Designing a minibinder against nicotianamine synthase

The surface to be covered on nicotianamine synthase, from a Bacillota bacterium, is a helical stretch rich in aromatic and aliphatic side chains, bordered by loops and polar groups. The binder has 63 residues and three helices. All structures and effects on binding described here are computed, and none has been measured.

Target sequence: MLITALTQKIEWLANQSRLFYPMVALYYKNMIKREVKLAELKPGDNVLCIGGGPCPYTAIMLHQLTGASVTVVDNNEECVQQSADLIRRMGLEDAIRIVCGEGEEMDCAGFTVIHLALQVSPKGKVLKNLLARAGNGVKILVRLPKELMNGLYCPLESCPLPCCKCIKHSFFTNVGNTALYIKGGAVW

Starting binder: VRKLTLEEMREKFRRALRERGDITEEQIEFFERFAEIIYESQGGLTEDQAEALAEHFVIIFNQ

Predicted structure:
Amino acid sequence: MLITALTQKIEWLANQSRLFYPMVALYYKNMIKREVKLAELKPGDNVLCIGGGPCPYTAIMLHQLTGASVTVVDNNEECVQQSADLIRRMGLEDAIRIVCGEGEEMDCAGFTVIHLALQVSPKGKVLKNLLARAGNGVKILVRLPKELMNGLYCPLESCPLPCCKCIKHSFFTNVGNTALYIKGGAVW
Amino acid sequence: VRKLTLEEMREKFRRALRERGDITEEQIEFFERFAEIIYESQGGLTEDQAEALAEHFVIIFNQ
């Protein structure tokens, strides 16, 4: 009974998510293009997206814009099931892999870019752990909410490495900024 | 299980999004238009489906 009801909800939302894709594309389009430019993403990059949710739009758009391979990690099993089903329905299984797990516990070997979604928390701790484990040159993109850029310091000040670059988003999205960190890179 | 009228769906959807506090009125208007498309495509929505849809939008638009 409960398993059947949960399965029906997941399947229904997955079907709706394919219909959602053009709307989600409109909502995120400019932000992701600007993030691609910020990190200079290339087809040879291997991207880890932390916190992809039930519709991993960032992963889909990053792959579609750049050709990069993407792995999405999310700790919510329902989100993993929904997003994996969406990726299969879109025919993207060869390029985009969905994993259930904790993002800060992922093996960073082999990833050239790491992307932290807005809902990843606590961002400072997650970023600090990733920077400690990453090889030199790994690029980490961190989405930050609008309230954190109200003329004050970035909430990542507890991180020992200041960001290399930051872009502000002016559209009606809850993401106020995306900050770029490069392990061993210049800071500004 | 009863399907909501369109106006009942709008009211429930807007209330759920407003109660989040982190979604602007402009964003609610944008999301509501797509919820209406889904409502019409499904021949209506039950209360549970409207709640699931609102929760789903909150998740995918806070990435």

Each step applies several swaps to the reference, the best binder so far. The first reference is the starting binder, which has no reliable modelled position on the target.

1. I23V, F30M and A52G weaken predicted binding. They lie in a binder loop, helix 2 and helix 3 respectively. Neither design is placed reliably, so contacts cannot explain the result, and the swaps are dropped.

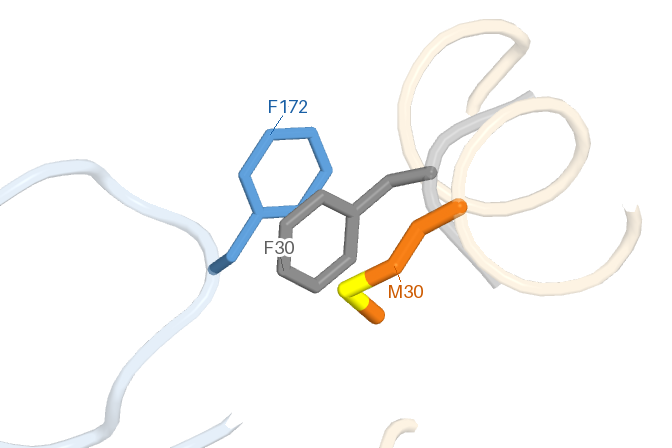
F30M near target Phe172, with the old binder overlaid on the new pose, the old side chain gray, the new one orange and target residues blue. The close-ups each come from a single predicted structure, whose polar contacts are dashed; the text follows the consensus of the predictions, so the two can differ.

2. Predicted binding is weaker with A52L, F57H and F61M in helix 3 and Q63L at the binder's tip. Two phenyl rings and a polar amide go, but the placement remains too uncertain to say which change matters.

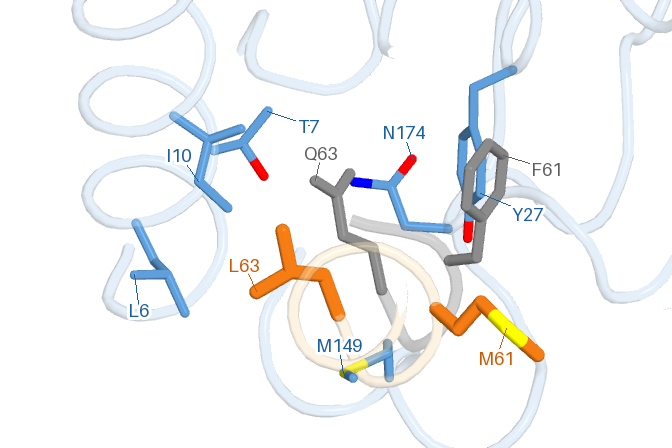
Q63L and F61M with target residues including Tyr27, Met149 and Asn174, the old binder overlaid on the new pose.

3. F30R, F31E and Q42F give weaker predicted binding. Helix 2 trades two aromatic residues for charges and gains a ring further along, again without an interpretable interface.

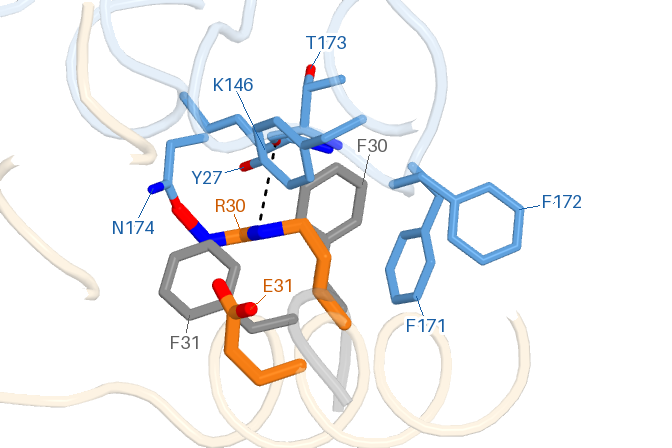
F30R and F31E near target Tyr27, Lys146 and Phe172, the old binder overlaid on the new pose.

4. With F30K, F31M, F57I and Q63L, predicted binding weakens. Every set so far removes phenylalanine from the binder, which hints that aromatic bulk is useful, though no dependable contacts support the idea.

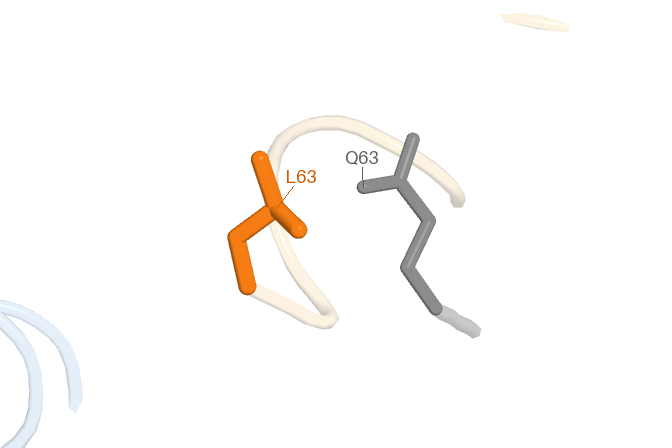
Q63L, the old binder overlaid on the new pose, with no target residue near enough to draw.

5. R33K, I38F, H56Q and F61L leave predicted binding about the same. These changes to helices 2 and 3 still yield no settled placement, and the starting binder remains the reference.

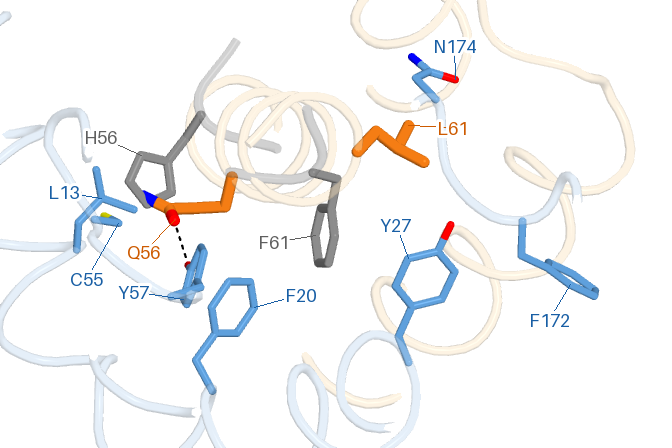
H56Q and F61L with target residues including Phe20, Tyr27 and Tyr57.

6. D22P, F30Y, S41R and F61M strengthen predicted binding, and all are carried forward. A defined interface now appears. Binder Tyr30 rests against target Leu26, Tyr27 and Phe172 and hydrogen-bonds to the backbone of target Met23 and Tyr27, using a hydroxyl that phenylalanine lacks. Binder Arg41 lies against target Leu19. Binder Met61 meets target Tyr27 while its backbone bonds to target Tyr28, and binder Pro22, in a loop, makes no lasting contact. The tyrosine plausibly helps, but its share cannot be separated.

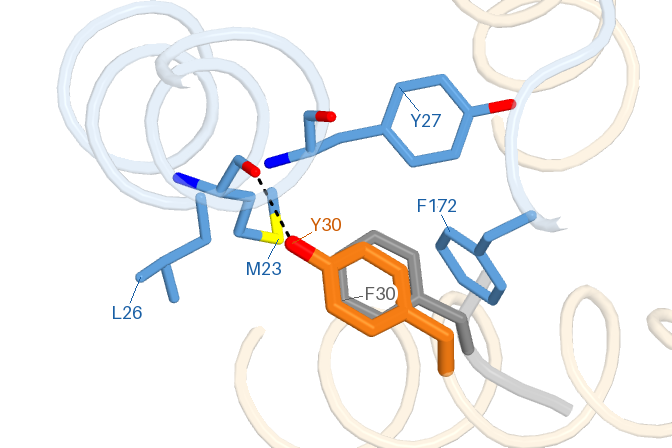
F30Y among target Met23, Leu26, Tyr27 and Phe172.

7. Predicted binding is far weaker after E26Y, Y30F, F34L and M61K, and the placement becomes uncertain. In the reference, binder Glu26 touches target Phe172 and binder Phe34 covers target Met23. Removing the hydroxyl at position 30 or bringing a charge beside target Tyr27 could contribute.

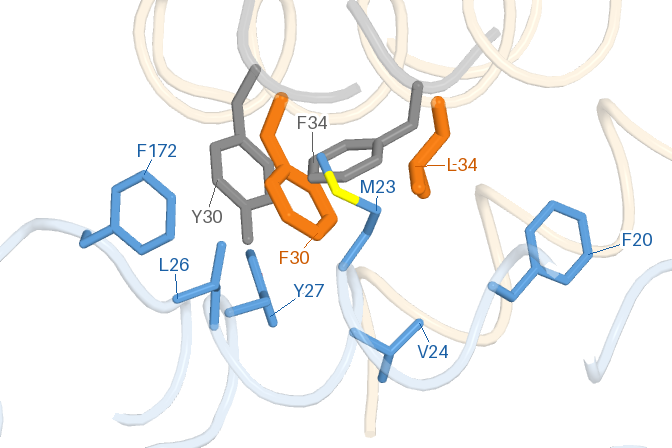
Y30F and F34L near target Met23, Tyr27 and Phe172.

8. I28L, Y30F and H56A make predicted binding weaker, leaving no trustworthy pose. Binder Ile28 has no regular partner in the reference, whereas binder His56 nestles against target Leu13, Phe20 and Cys55 and hydrogen-bonds to target Tyr57. Alanine supplies neither the ring nor that bond, though the missing hydroxyl at position 30 is also a suspect.

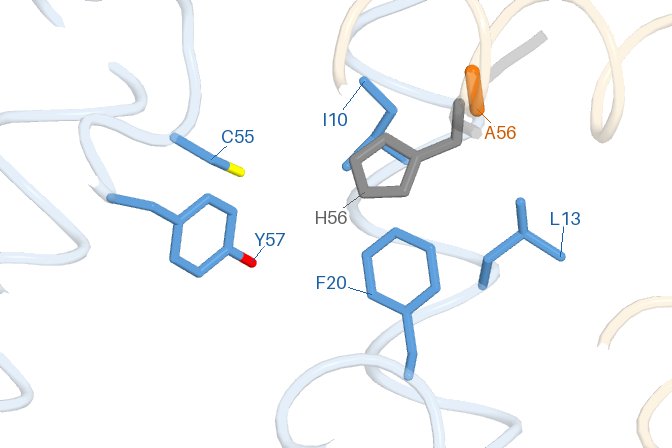
H56A beside target Leu13, Phe20, Cys55 and Tyr57.

9. F34L, I38A and I60A bring far stronger predicted binding and make a new reference. All three side chains shrink, and the binder shifts. Its residue 34 moves from target Met23 to Tyr27, and its residue 38 from target Phe20 to Met23. Where binder Ile60 touches target Val24, Tyr28 and Tyr57, its alanine replacement touches Tyr27 and Tyr57 and keeps a backbone bond to Tyr28. Binder Glu26 and Gln27 reach target Phe171, and binder Ile37 reaches target Met23. In exchange, binder Arg41 leaves target Leu19, and binder Gln27 and Tyr30 lose their bonds to target Phe172 and Met23 respectively. Less bulk may let the helices seat better. F34L also appears in step 7, a reminder that a set's outcome does not judge each member.

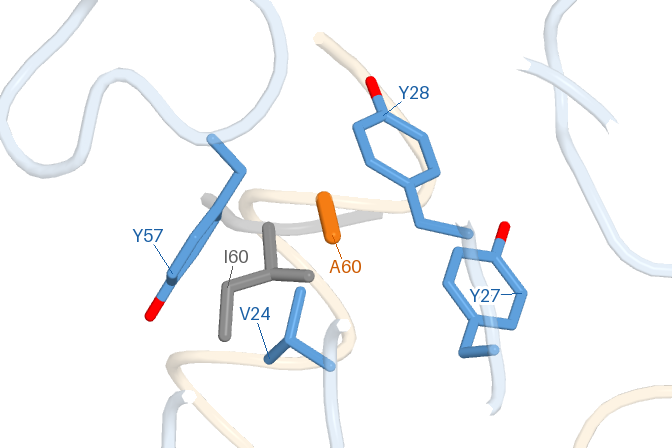
I60A among target Val24, Tyr27, Tyr28 and Tyr57.

10. With L34Y, A52Y, A60E and Q63I, predicted binding is much weaker and the pose unresolved. In the reference, binder Gln63 hydrogen-bonds to the backbone of target Gly52, Cys55, Tyr57 and Thr58, which an isoleucine side chain cannot do. The other swaps may crowd aromatic surfaces, since binder Leu34 faces target Tyr27, binder Ala52 faces target Phe20, and binder Ala60 sits against tyrosines that offer glutamate no countercharge.

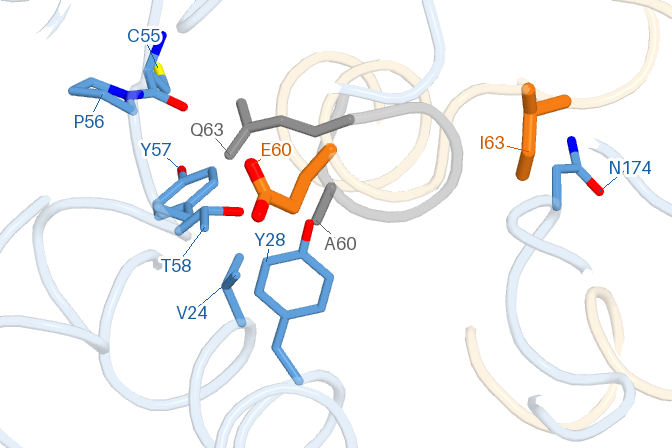
Q63I and A60E near target Tyr28, Cys55, Tyr57 and Thr58, the variant overlaid on the earlier pose.

11. D48E and Q49E, in helix 3, give stronger predicted binding, and both join the reference. Binder Gln49 only grazes target Leu19 and Phe20, whereas glutamate lies against Leu19 and forms a salt bridge with target Arg18. Charge pairing is the likelier cause, because binder residue 48 has no persistent contact in either form. Binder Gln42 also gains packing against target Arg18, and binder His56 engages target Gln16 and Cys55, although binder Ala60 loses its backbone bond to target Tyr28.

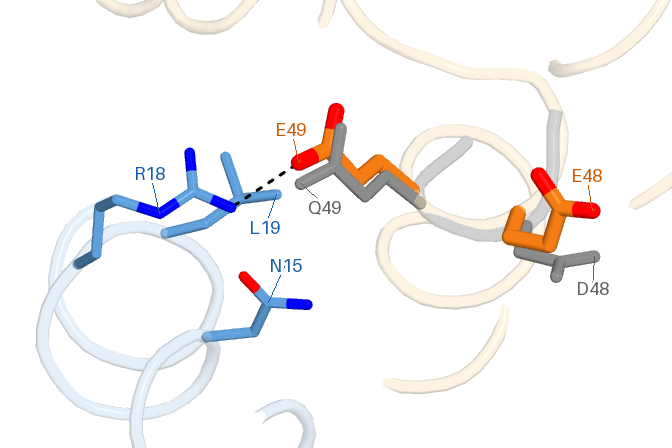
Q49E and D48E with target Asn15, Arg18 and Leu19.

12. T24S, F31I and H56A weaken predicted binding greatly. Binder residue 24 stays out of steady contact, and residue 31 still meets target Tyr27. Binder Ala56, however, merely brushes target Val24 and Tyr57, giving up histidine's bonds to target Gln16 and Tyr57 and its packing against Phe20 and Cys55. Binder Gln42 also parts from target Arg18. New contacts, such as binder Glu48 against target Trp12, apparently do not compensate.

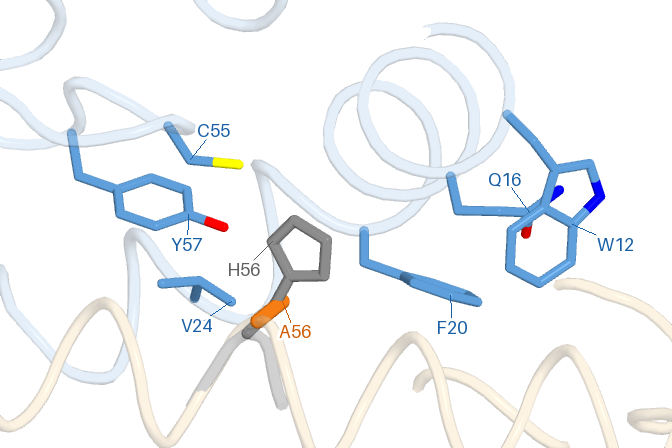
H56A with target Gln16, Phe20, Val24, Cys55 and Tyr57.

13. Far weaker predicted binding follows A52W, F57H and M61Q, with no dependable placement. In the reference, binder Phe57 covers target Met23, Val24 and Tyr27, and binder Met61 lies along target Thr173 and Asn174. More polar replacements may pack less well there, and tryptophan may be too large beside target Phe20.

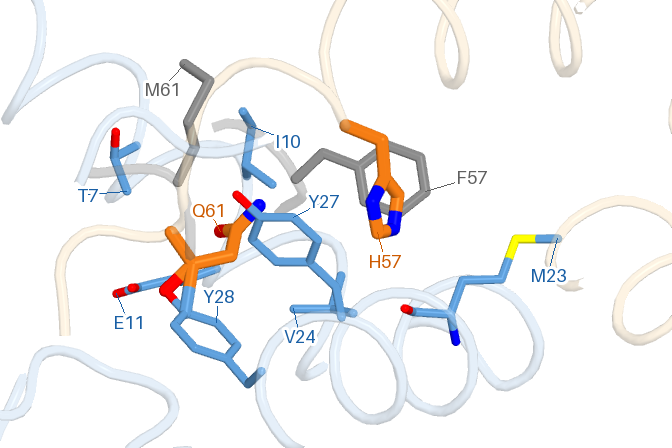
M61Q and F57H with target residues including Met23, Val24 and Tyr27.

14. F31I, A52M, F57L and Q63Y leave predicted binding much weaker and the interface undefined. The binder loses two rings that meet target Tyr27, enlarges the residue facing target Phe20, and gives up its terminal glutamine. Tyrosine can hydrogen-bond, but probably cannot copy the reach and geometry of a flexible amide.

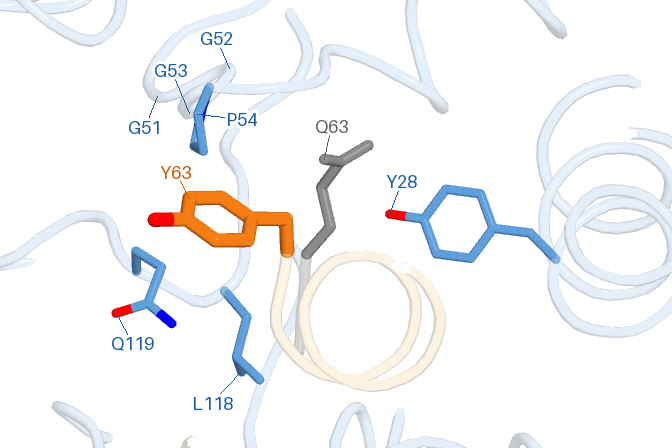
Q63Y near target Tyr28, Gly52, Pro54 and Leu118.

15. Predicted binding weakens sharply with K12R, I28L, F31I and Q42N. Binder residues 12 and 28 have no lasting partners, and residue 31 keeps touching target Tyr27. Binder Asn42, one methylene shorter than glutamine, retains target Leu19 but no longer bonds to target Arg18, and the salt bridge from binder Glu49 disappears too. Side-chain length may therefore matter even when the chemistry is conserved.

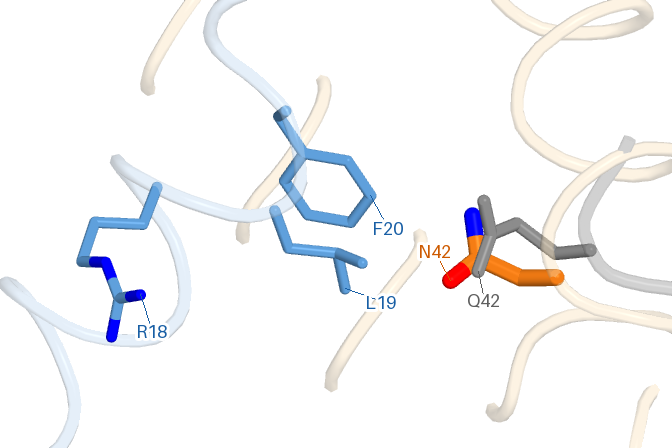
Q42N beside target Arg18, Leu19 and Phe20.

16. Y30F, Q42L and H56A produce far weaker predicted binding. Binder Phe30 meets target Tyr27 and Phe172 just as tyrosine now does, so suspicion falls on the other swaps. Binder Leu42 cannot bond to target Arg18 and scarcely reaches Leu19, binder Ala56 again forfeits the histidine contacts, and the salt bridge is lost.

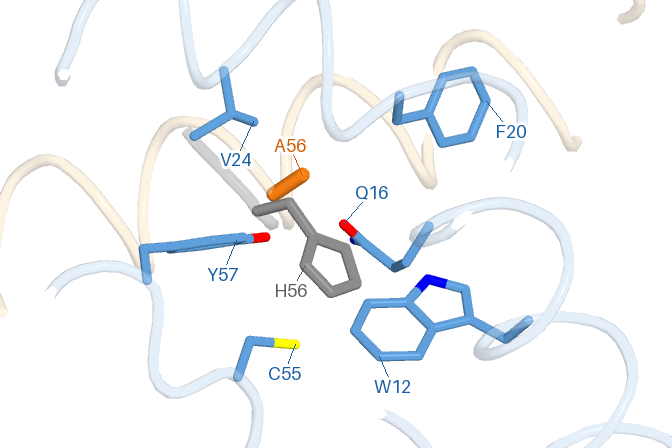
H56A near target Trp12, Gln16, Phe20 and Tyr57.

17. After F31I and Q42F, predicted binding is much weaker, and the binder cannot be placed reliably. It loses a ring against target Tyr27 and the amide that bonds to target Arg18. Either loss could be responsible, as neither swap is tried alone.

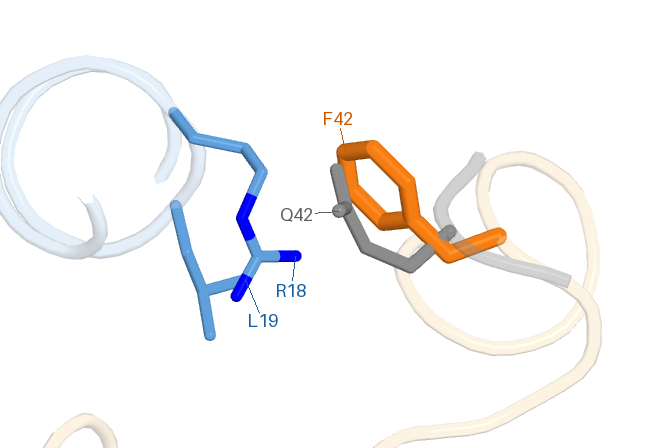
Q42F beside target Arg18 and Leu19, the variant overlaid on the earlier pose.

The best design overall is the reference from step 11, carrying D22P, F30Y, F34L, I38A, S41R, D48E, Q49E, I60A and F61M. Its predicted binding is far stronger than the starting binder's, and its interface is modelled with confidence.

Final binder: VRKLTLEEMREKFRRALRERGPITEEQIEYFERLAEIAYERQGGLTEEEAEALAEHFVIAMNQ

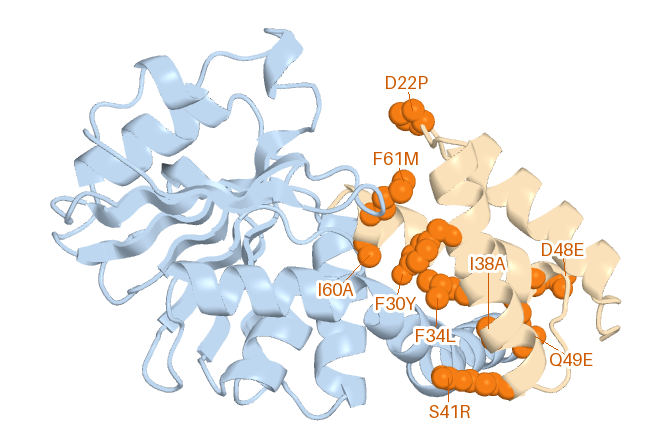
The whole final complex, with the target pale blue, the binder pale orange and side chains that differ from the start as orange spheres.

The predictions favor a hydrophobic core of mixed sizes, although grouped swaps make each positional preference an inference. Binder Tyr30, Phe31 and Phe57 supply rings around target Tyr27, joined by binder Leu34. Binder Ile37 and Leu53 cover target Met23, and binder Met61 follows the loop at target Asn174. Alanine appears to suit binder positions 38, 52 and 60.

Around that core, the predictions favor polar side chains with sufficient reach: binder Gln42 and Glu49 for target Arg18, binder His56 for target Gln16 and Tyr57, and binder Gln63 for the target backbone between Gly52 and Thr58. They argue against removing the binder's rings at 31, 56 or 57, adding bulk at 52, placing charge at 60 or 61, and replacing the glutamines at 42 and 63.